Engineer: The target is a response regulator receiver protein from Salisediminibacterium, possibly just one domain of it.

Target sequence: MTKRILVADDEQVLQMLIEDTLSDEGYDVTVVENGKRAKDMILDDSHRFDLVIVDYMMPELTGMEVIIAVKQTLSSPPPFLMLTARSLDSDASAYLDEGADGFMSKPFKPSDLVEKVADLL

Starting minibinder sequence: SAEEIIEKIKKNIKSFIKYVKFWLKDDDEEDPEAKAKFLKRFIKRFIELIEKLLEELEEELNQ

In silico complex, binder last:
């Protein structure tokens, strides 16, 4: 079965980079432009995602707000990879404590994205 | 508004330069042909994105 990945980021070029990178690896990629759309897609019974990649800073809902809302609603939520523009060691630990399953600093290389995604699936 | 569209164009150009420069510094890639093919497609998609935004801007200015 093809793994399904939801990508939530309002930066169009990053959307394209992630989509191109992961589609080349055979993943089925869905892109949304803000946290509200991401939350609604994840909670919609007609959708099932094996991984959610979410930017920390997004319009409507931040990445953490999406993670919190989904984990409060679903008994078996998908894993979350958080994208952040700044990575301090203490900040990364706090995000993982709040429910992110992995972190990646921006900017990143496509090869590092592929590796991180494979680790979380 | 025209101003919003111009800001989108600027933001996308800055983002594109940031990621392409970062990606081009990746010398761990074993398959340079695959890297070149990916980059060609990515640049074409970026050009298409900018062309769409320029069409939107032209439409806004011609209203």
């Amino acid at each position: 079965m093809t793994k399904r990945i939801l990508v939530a980021d309002d930066e169009q070029v990053l959307q394209m980079l992630i989509e191109d990178t992961l589609s080349d690896e055979g993943y089925d990629v869905t892109v949304v432009e803000n946290g509200k759309r991401a939350k609604d897609m994840i909670l919609d019974d007609s959708h099932r995602f094996d991984l959610v990649i979410v930017d920390y800073m997004m319009p409507e809902l931040t990445g953490m707000e999406v993670i919190i809302a989904v984990k409060q609603t679903l008994s078996s939520p998908p894993p979350f990879l958080m994208l952040t523009a700044r990575s301090l060691d203490s900040d990364a630990s706090a995000y993982l404590d709040e429910g992110a399953d992995g972190f990646m600093s921006k900017p990143f290389k496509p090869s590092d994205l592929v590796e991180k995604v494979a680790d979380l699936l | 508004s025209a101003e919003e569209i111009i800001e989108k164009i600027k933001k996308n150009i800055k983002s594109f330069i940031k990621y392409v420069k970062f990606w081009l510094k990746d010398d761990d890639e074993e398959d340079p042909e695959a890297k070149a093919k990916f980059l060609k497609r990515f640049i074409k998609r970026f050009i298409e994105l900018i062309e769409k935004l320029l069409e939107e801007l032209e439409e806004e200015l011609n209203q």

Analyst: All the structures and outcomes here are computed predictions, with no experimental check behind them.

Engineer: Are the binder mutations Y19→K and F42→Y together likely to make it stickier toward the target?

Analyst: No, likely less sticky. In the binder's first helix, Y19 lies against the target's L14, L17, P107 and F108. Lysine keeps only L14 of those, turning toward V13 and a salt bridge with E11, while the binder's K18 loses its own bridge to E11. In the second helix, Y42 stays against the target's M16 and L17 but trades nonpolar contact with V13 for a backbone hydrogen bond. Poorer coverage of a hydrophobic surface may be the cost, though neither mutation can be blamed alone.

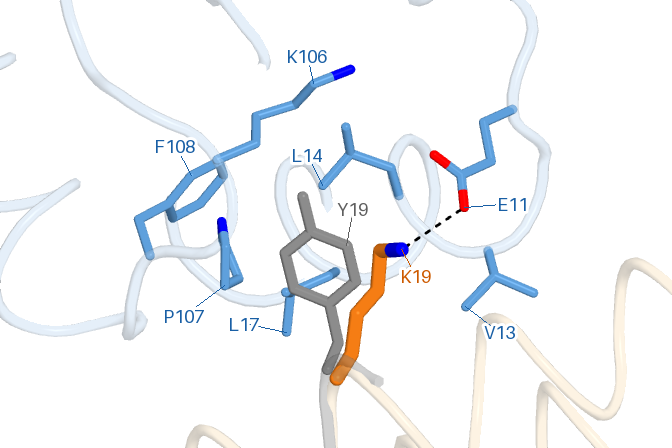
Y19→K with target residues including E11, L14, L17, P107 and F108, showing the old side chain in gray, the new in orange and the target's residues in blue. In every panel, a dashed line is a polar contact in that particular model; some don't hold up in repeat predictions, and the text doesn't count them.

Engineer: For binding, is F16→L an improvement or a regression over the working design, still the starting sequence?

Analyst: Neither; it is predicted to perform on par. F16, in the first helix, meets only the target's V13, and the smaller leucine just grazes it. That contact seems to matter little. F16 stays.

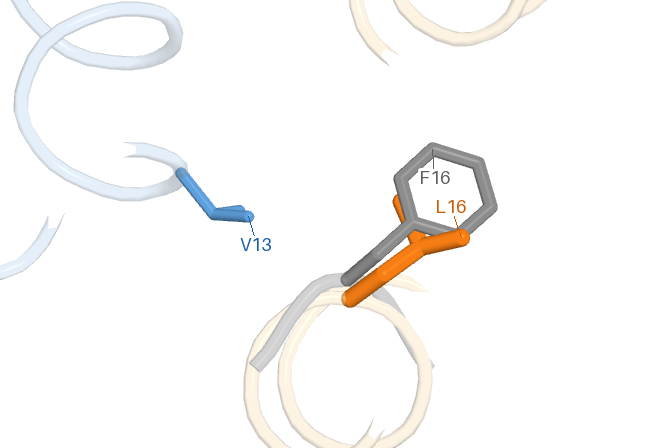
F16→L beside the target's V13.

Engineer: Would the F22→R candidate bind better or worse than the working design?

Analyst: About the same, by prediction. F22, in the first helix, rests against the target's loop at P107, F108 and K109. Arginine still reaches P107 and F108 and forms a salt bridge with the target's D112, but it puts a positive charge near K109. The attraction and repulsion may cancel, and F22 stays.

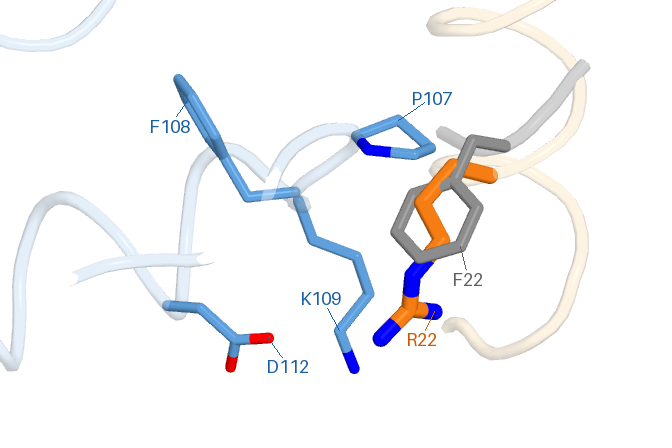
F22→R with the target's P107, F108, K109 and D112.

Engineer: Would E29→F leave the binder binding any differently?

Analyst: Yes, it is predicted to bind more strongly, and this becomes the working design. Neither side chain at this binder loop position makes steady contact with the target. Elsewhere, the binder's K11 comes against the target's E11, and N12 gains hydrogen bonds to the backbone of the target's Q12 and V13. The binder's F16, K18 and R45 give up some contact. The effect looks indirect, and the contacts don't establish its cause.

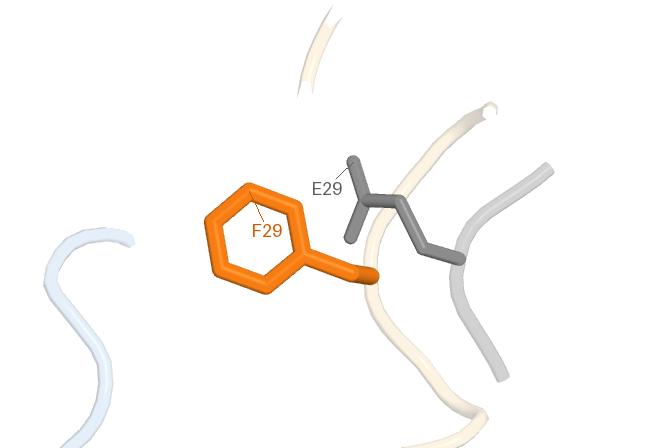
E29→F, with the old binder laid onto the new pose and no target residue close enough to draw.

Engineer: Judge the S15→F candidate: does binding drop?

Analyst: Yes, predicted binding drops. S15, in the first helix, hydrogen bonds to the target's E11, whereas phenylalanine can only lean against it. The binder's K11 also loses the target's D10 and E11, and N12 loses its bond to the backbone of the target's Q12. The large ring may be crowding this part of the interface.

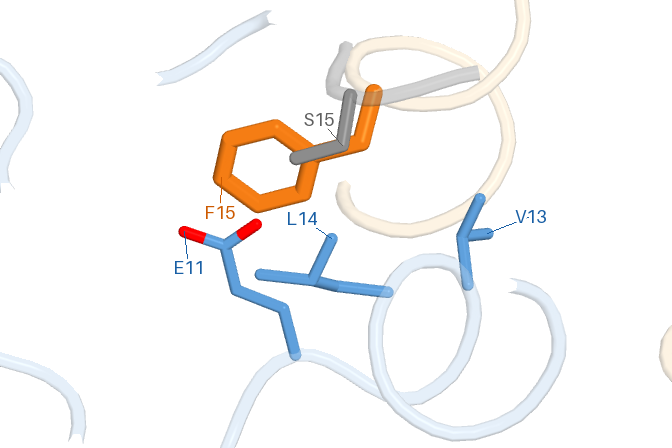
S15→F with the target's E11, V13 and L14.

Engineer: Is Y19→H likely to make the binder stickier?

Analyst: No, likely unchanged. Histidine gives up tyrosine's contact with the target's L14 and L17, but stays against P107 and hydrogen bonds to the backbone of F108. That bond may make up for the smaller hydrophobic footprint. The working design keeps Y19.

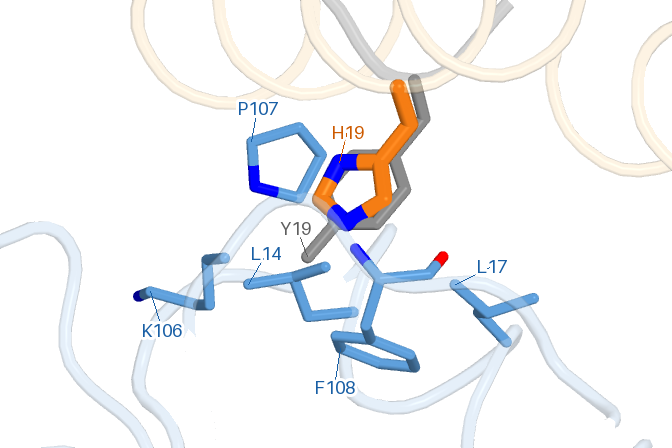
Y19→H with the target's L14, L17, K106, P107 and F108.

Engineer: Is F42→M an improvement or a regression?

Analyst: A predicted regression. F42 covers V13, M16 and L17 on the target's helix. Methionine keeps L17 and reaches D20, leaving V13 and M16. Some contacts appear elsewhere, but the binder's N12 loses its bonds to the target's backbone, and Y19 loses the target's F108. A rigid, nonpolar ring seems to fill this site better than a flexible chain.

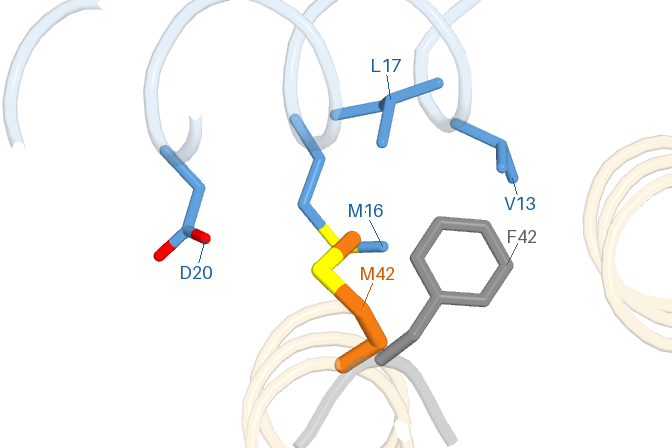
F42→M with the target's V13, M16, L17 and D20.

Engineer: Would a candidate with S15→V and I17→R bind better or worse?

Analyst: Better, according to the prediction, and both mutations enter the working design. Valine gives up serine's hydrogen bond to the target's E11 and nestles against E11, V13 and L14. A compact nonpolar group plausibly fits where phenylalanine seems too large. Position 17, also in the first helix, has no steady target contact before or after. The binder's N12 and F22 shed a little contact. Valine offers the visible explanation, but the two mutations are not tested separately.

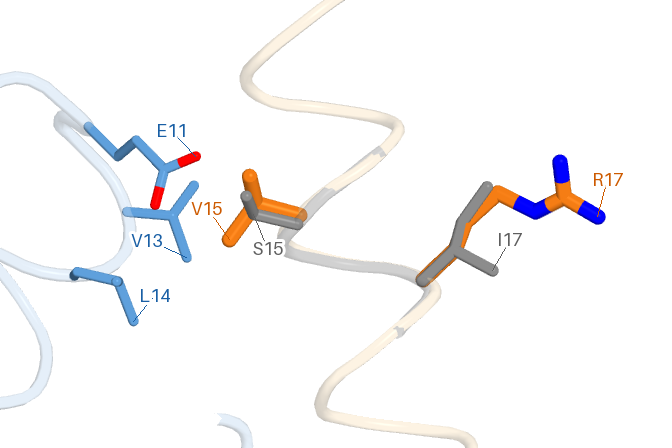
S15→V and I17→R, with the target's E11, V13 and L14.

Engineer: Would L53→N change how the binder binds?

Analyst: Yes, it is expected to bind more strongly, so N53 is carried forward. In the second helix, L53 only brushes the target's Q12, while asparagine hydrogen bonds to it. The binder's K8 also settles against Q12, although N12 loses its bond to the backbone of the target's V13. An amide appears to be a better partner than leucine for the polar end of that glutamine.

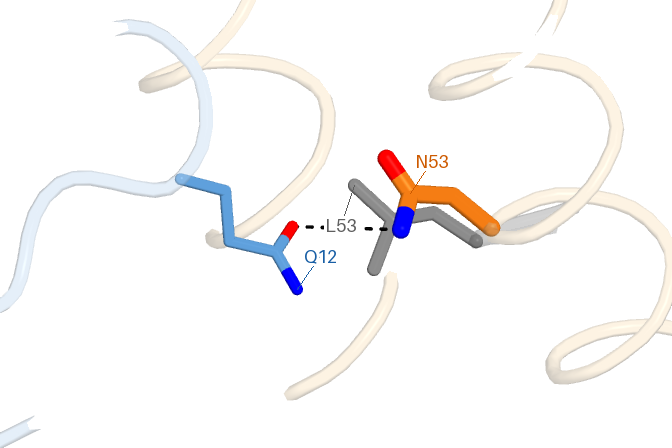
L53→N beside the target's Q12.

Engineer: Judge L49→N: does binding drop?

Analyst: Yes, it drops in the prediction. L49 sits one helical turn before N53, against the target's Q12 and V13. Asparagine loses V13 and makes only glancing contact with Q12 and M16. The same substitution thus fares differently a turn away, probably because this position has a nonpolar surface to cover and the amide finds no hydrogen bond in return.

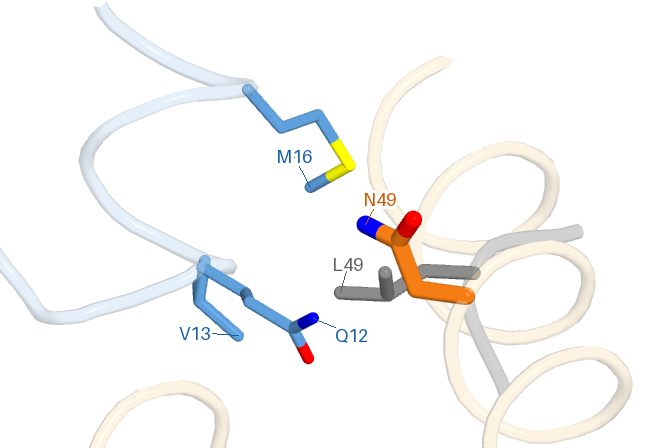
L49→N with the target's Q12, V13 and M16.

Engineer: Are F38→L and E55→K together likely to make the binder stickier?

Analyst: No, likely unchanged. Both sit in the second helix. F38 spans the target's L17 and P110, while leucine reaches only P110. Position 55 stays clear of the target with either charge. The binder's F29 picks up the target's K109, and R45 rests against the target's D20, which might offset the loss. Neither mutation is kept.

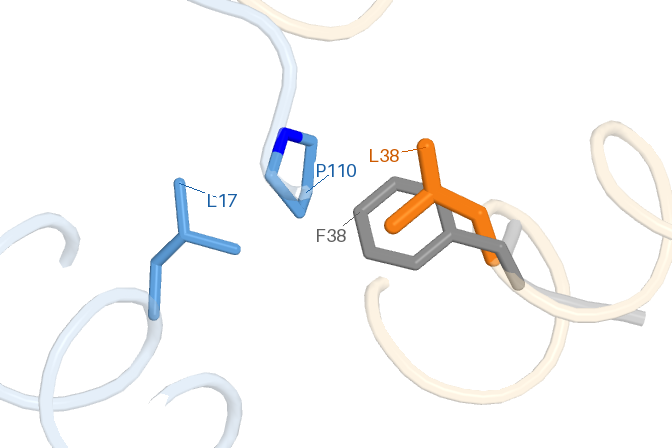
F38→L with the target's L17 and P110.

Engineer: Is the candidate with N12→H and F22→W an improvement or a regression?

Analyst: A regression, as modelled. In the first helix, H12 keeps asparagine's contacts with the target's Q12 and V13 and adds a hydrogen bond to E11. However, W22 holds only the target's P107, losing F108. The binder's K8 and N53 also let go of Q12, and K11 no longer lies against E11. The larger rings may displace useful neighbouring contacts, though their separate effects are unknown.

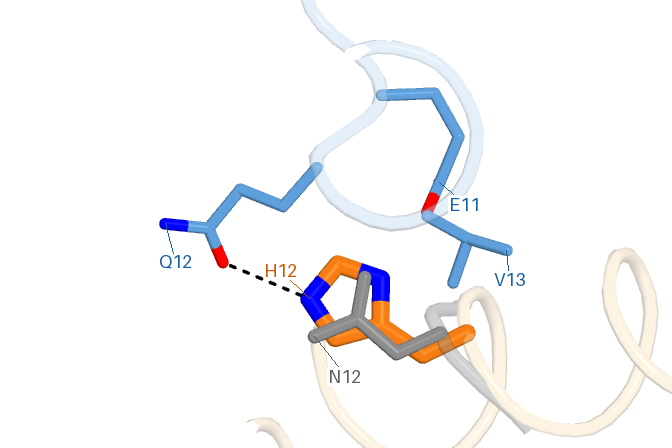
N12→H with the target's E11, Q12 and V13.

Engineer: Would F16→Y bind better or worse than the working design?

Analyst: Neither; predicted binding is about the same. F16 now only skims the target's V13, as does tyrosine, whose hydroxyl finds no target partner. Together with the leucine result, this suggests a tolerant position at the margin. F16 remains.

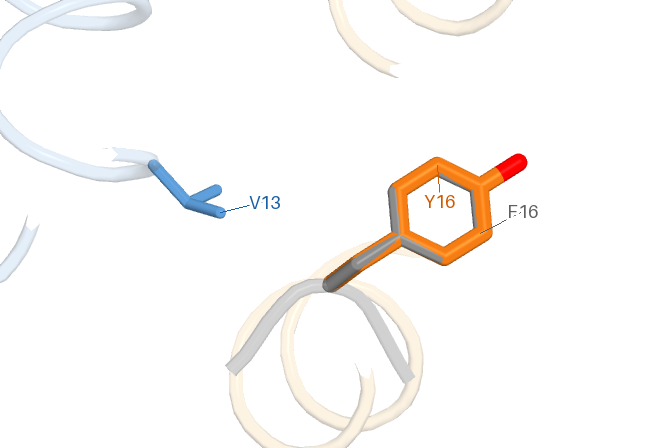
F16→Y beside the target's V13.

Engineer: Would K11→R with D26→N leave binding any different?

Analyst: No, essentially no different in the prediction. In the first helix, K11 forms a salt bridge with the target's D10 and lies against E11. Arginine moves the bridge to E11, so a positive charge still faces this acidic loop. In the binder's loop, neutral N26 loses aspartate's salt bridge and contact with the target's K109, while F22 regains contact with that lysine. The bridge seems dispensable in this combination. Neither mutation is adopted.

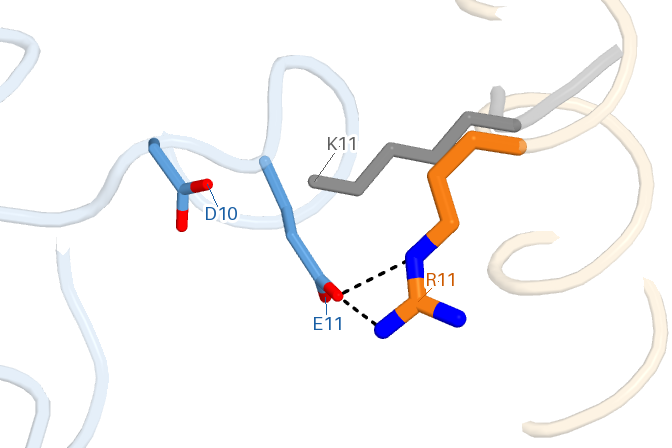
K11→R with the target's D10 and E11.

Engineer: Judge V15→D: does binding drop?

Analyst: Yes, computed binding drops. Valine fits against the target's E11, V13 and L14. Aspartate keeps V13 but brings a negative charge close to E11. The binder's K11 loses the target's D10 and E11, and Y19 loses the target's F108. Charge repulsion and lost nonpolar contact are the likely reasons.

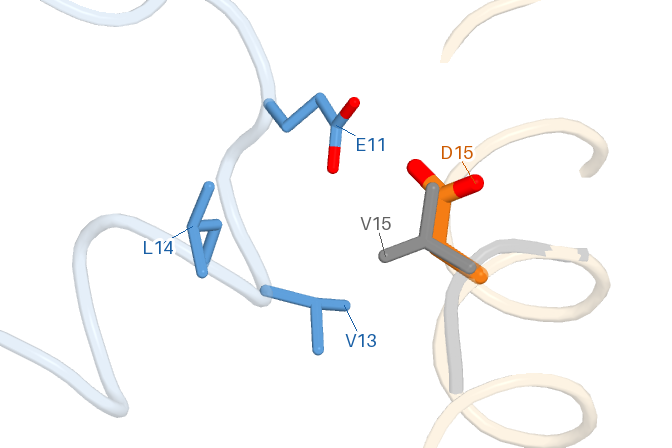
V15→D with the target's E11, V13 and L14.

Engineer: Is D26→N with N53→S likely to make the binder stickier?

Analyst: No, likely less sticky. N26 again gives up the salt bridge to the target's K109, and serine appears too short to keep the hydrogen bond from position 53 to the target's Q12. The binder's F22 gains K109 and D28 bonds to the target's S111, but V15 loses the target's L14. Since D26→N is tolerated alongside K11→R, suspicion falls on N53→S, although this candidate doesn't isolate it.

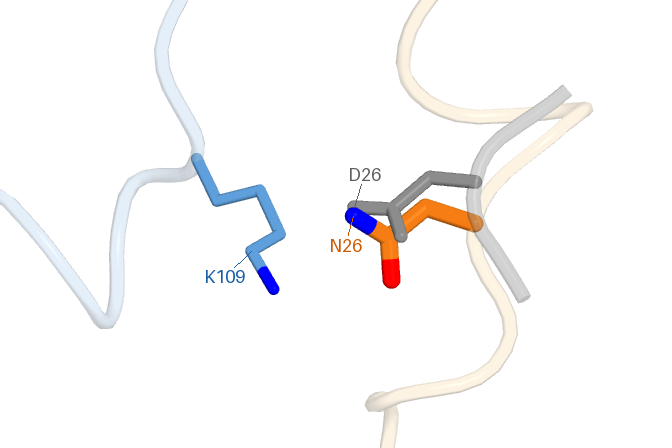
D26→N beside the target's K109.

Engineer: Is F38→L on its own an improvement or a regression?

Analyst: Neither; it is expected to perform on par. Leucine again keeps the target's P110 and loses L17. So it needs no help from E55→K, perhaps because the binder's Y19, W23 and F42 still cover L17. The working design retains F38.

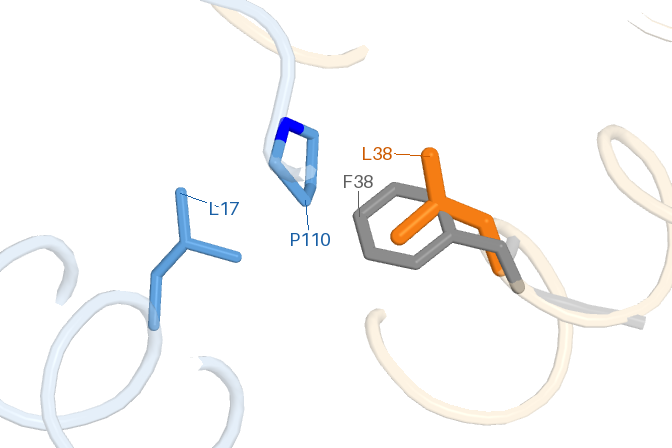
F38→L with the target's L17 and P110.

Engineer: Would the D28→S candidate bind better or worse?

Analyst: About the same, the prediction says. D28, in the binder's loop, has only slight contact with the target's K109. Serine makes a hydrogen bond to it but removes a complementary charge, which may be an even trade. D28 stays.

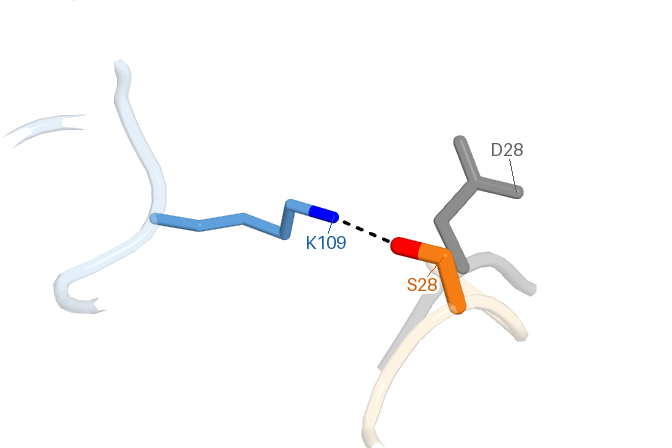
D28→S beside the target's K109.

Engineer: Would K18→E with F38→L leave binding any different?

Analyst: No, essentially no difference is predicted. K18, in the first helix, leans on the target's P107, which the shorter glutamate hardly reaches. L38 again keeps only the target's P110, and the binder's F29 meets the target's K109. With F38→L neutral alone, reversing the charge at 18 seems to matter little, perhaps because K18 no longer bridges to the target's E11. Neither mutation is kept.

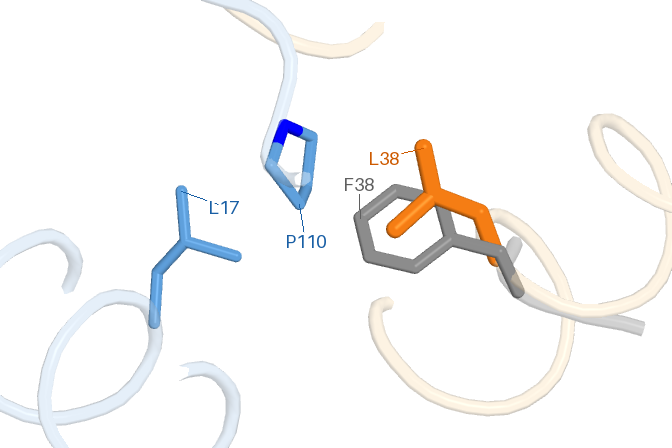
F38→L with the target's L17 and P110.

Engineer: Which design comes out best overall?

Analyst: The one carrying S15→V, I17→R, E29→F and L53→N. It is predicted to bind far better than the start, and its modelled interface is confident.

Final sequence: SAEEIIEKIKKNIKVFRKYVKFWLKDDDFEDPEAKAKFLKRFIKRFIELIEKNLEELEEELNQ

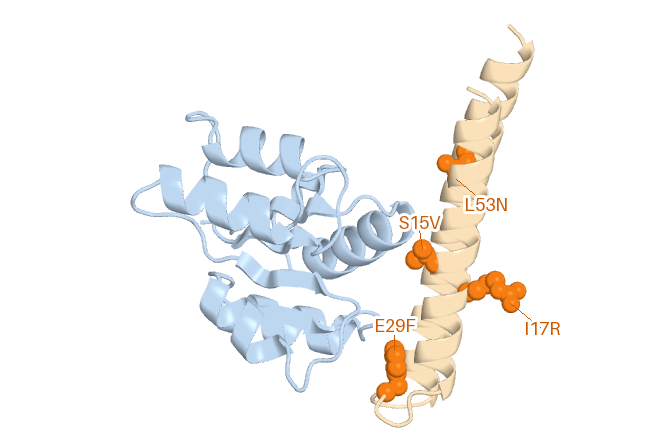
The whole final complex, with the target in pale blue, the binder in pale orange and the side chains that differ from the start as orange spheres.

Engineer: What does this target want from a binder?

Analyst: The predictions favor hydrophobic cover over the target's V13, L14, M16 and L17 and the neighbouring P107, F108 and P110. The binder supplies it through Y19, F22, W23, F38, F42, F46 and L49, though W23 and F46 are never varied. Phenylalanine is favored at 42, leucine at 49 and a compact side chain such as valine at 15. There is latitude for histidine at 19, arginine at 22 and leucine at 38, while 16 and 18 appear peripheral.

Around that core, the predictions favor polar partners. The binder's N12 and N53 hydrogen bond to the target's Q12, and a positive residue at 11 faces the target's D10 and E11. The binder's R41 and R45 pair with the target's D24 and D20, though neither is varied. The bridge from the binder's D26 to the target's K109 looks less important. F29 is worth keeping for its predicted gain, even though direct contact doesn't explain it.

The predictions argue against a large ring or a negative charge at 15, methionine at 42 and asparagine at 49. They also disfavor the pairs Y19→K with F42→Y, N12→H with F22→W, and D26→N with N53→S. A new hydrogen bond or salt bridge seems most useful when it leaves the hydrophobic cover and neighbouring contacts largely intact.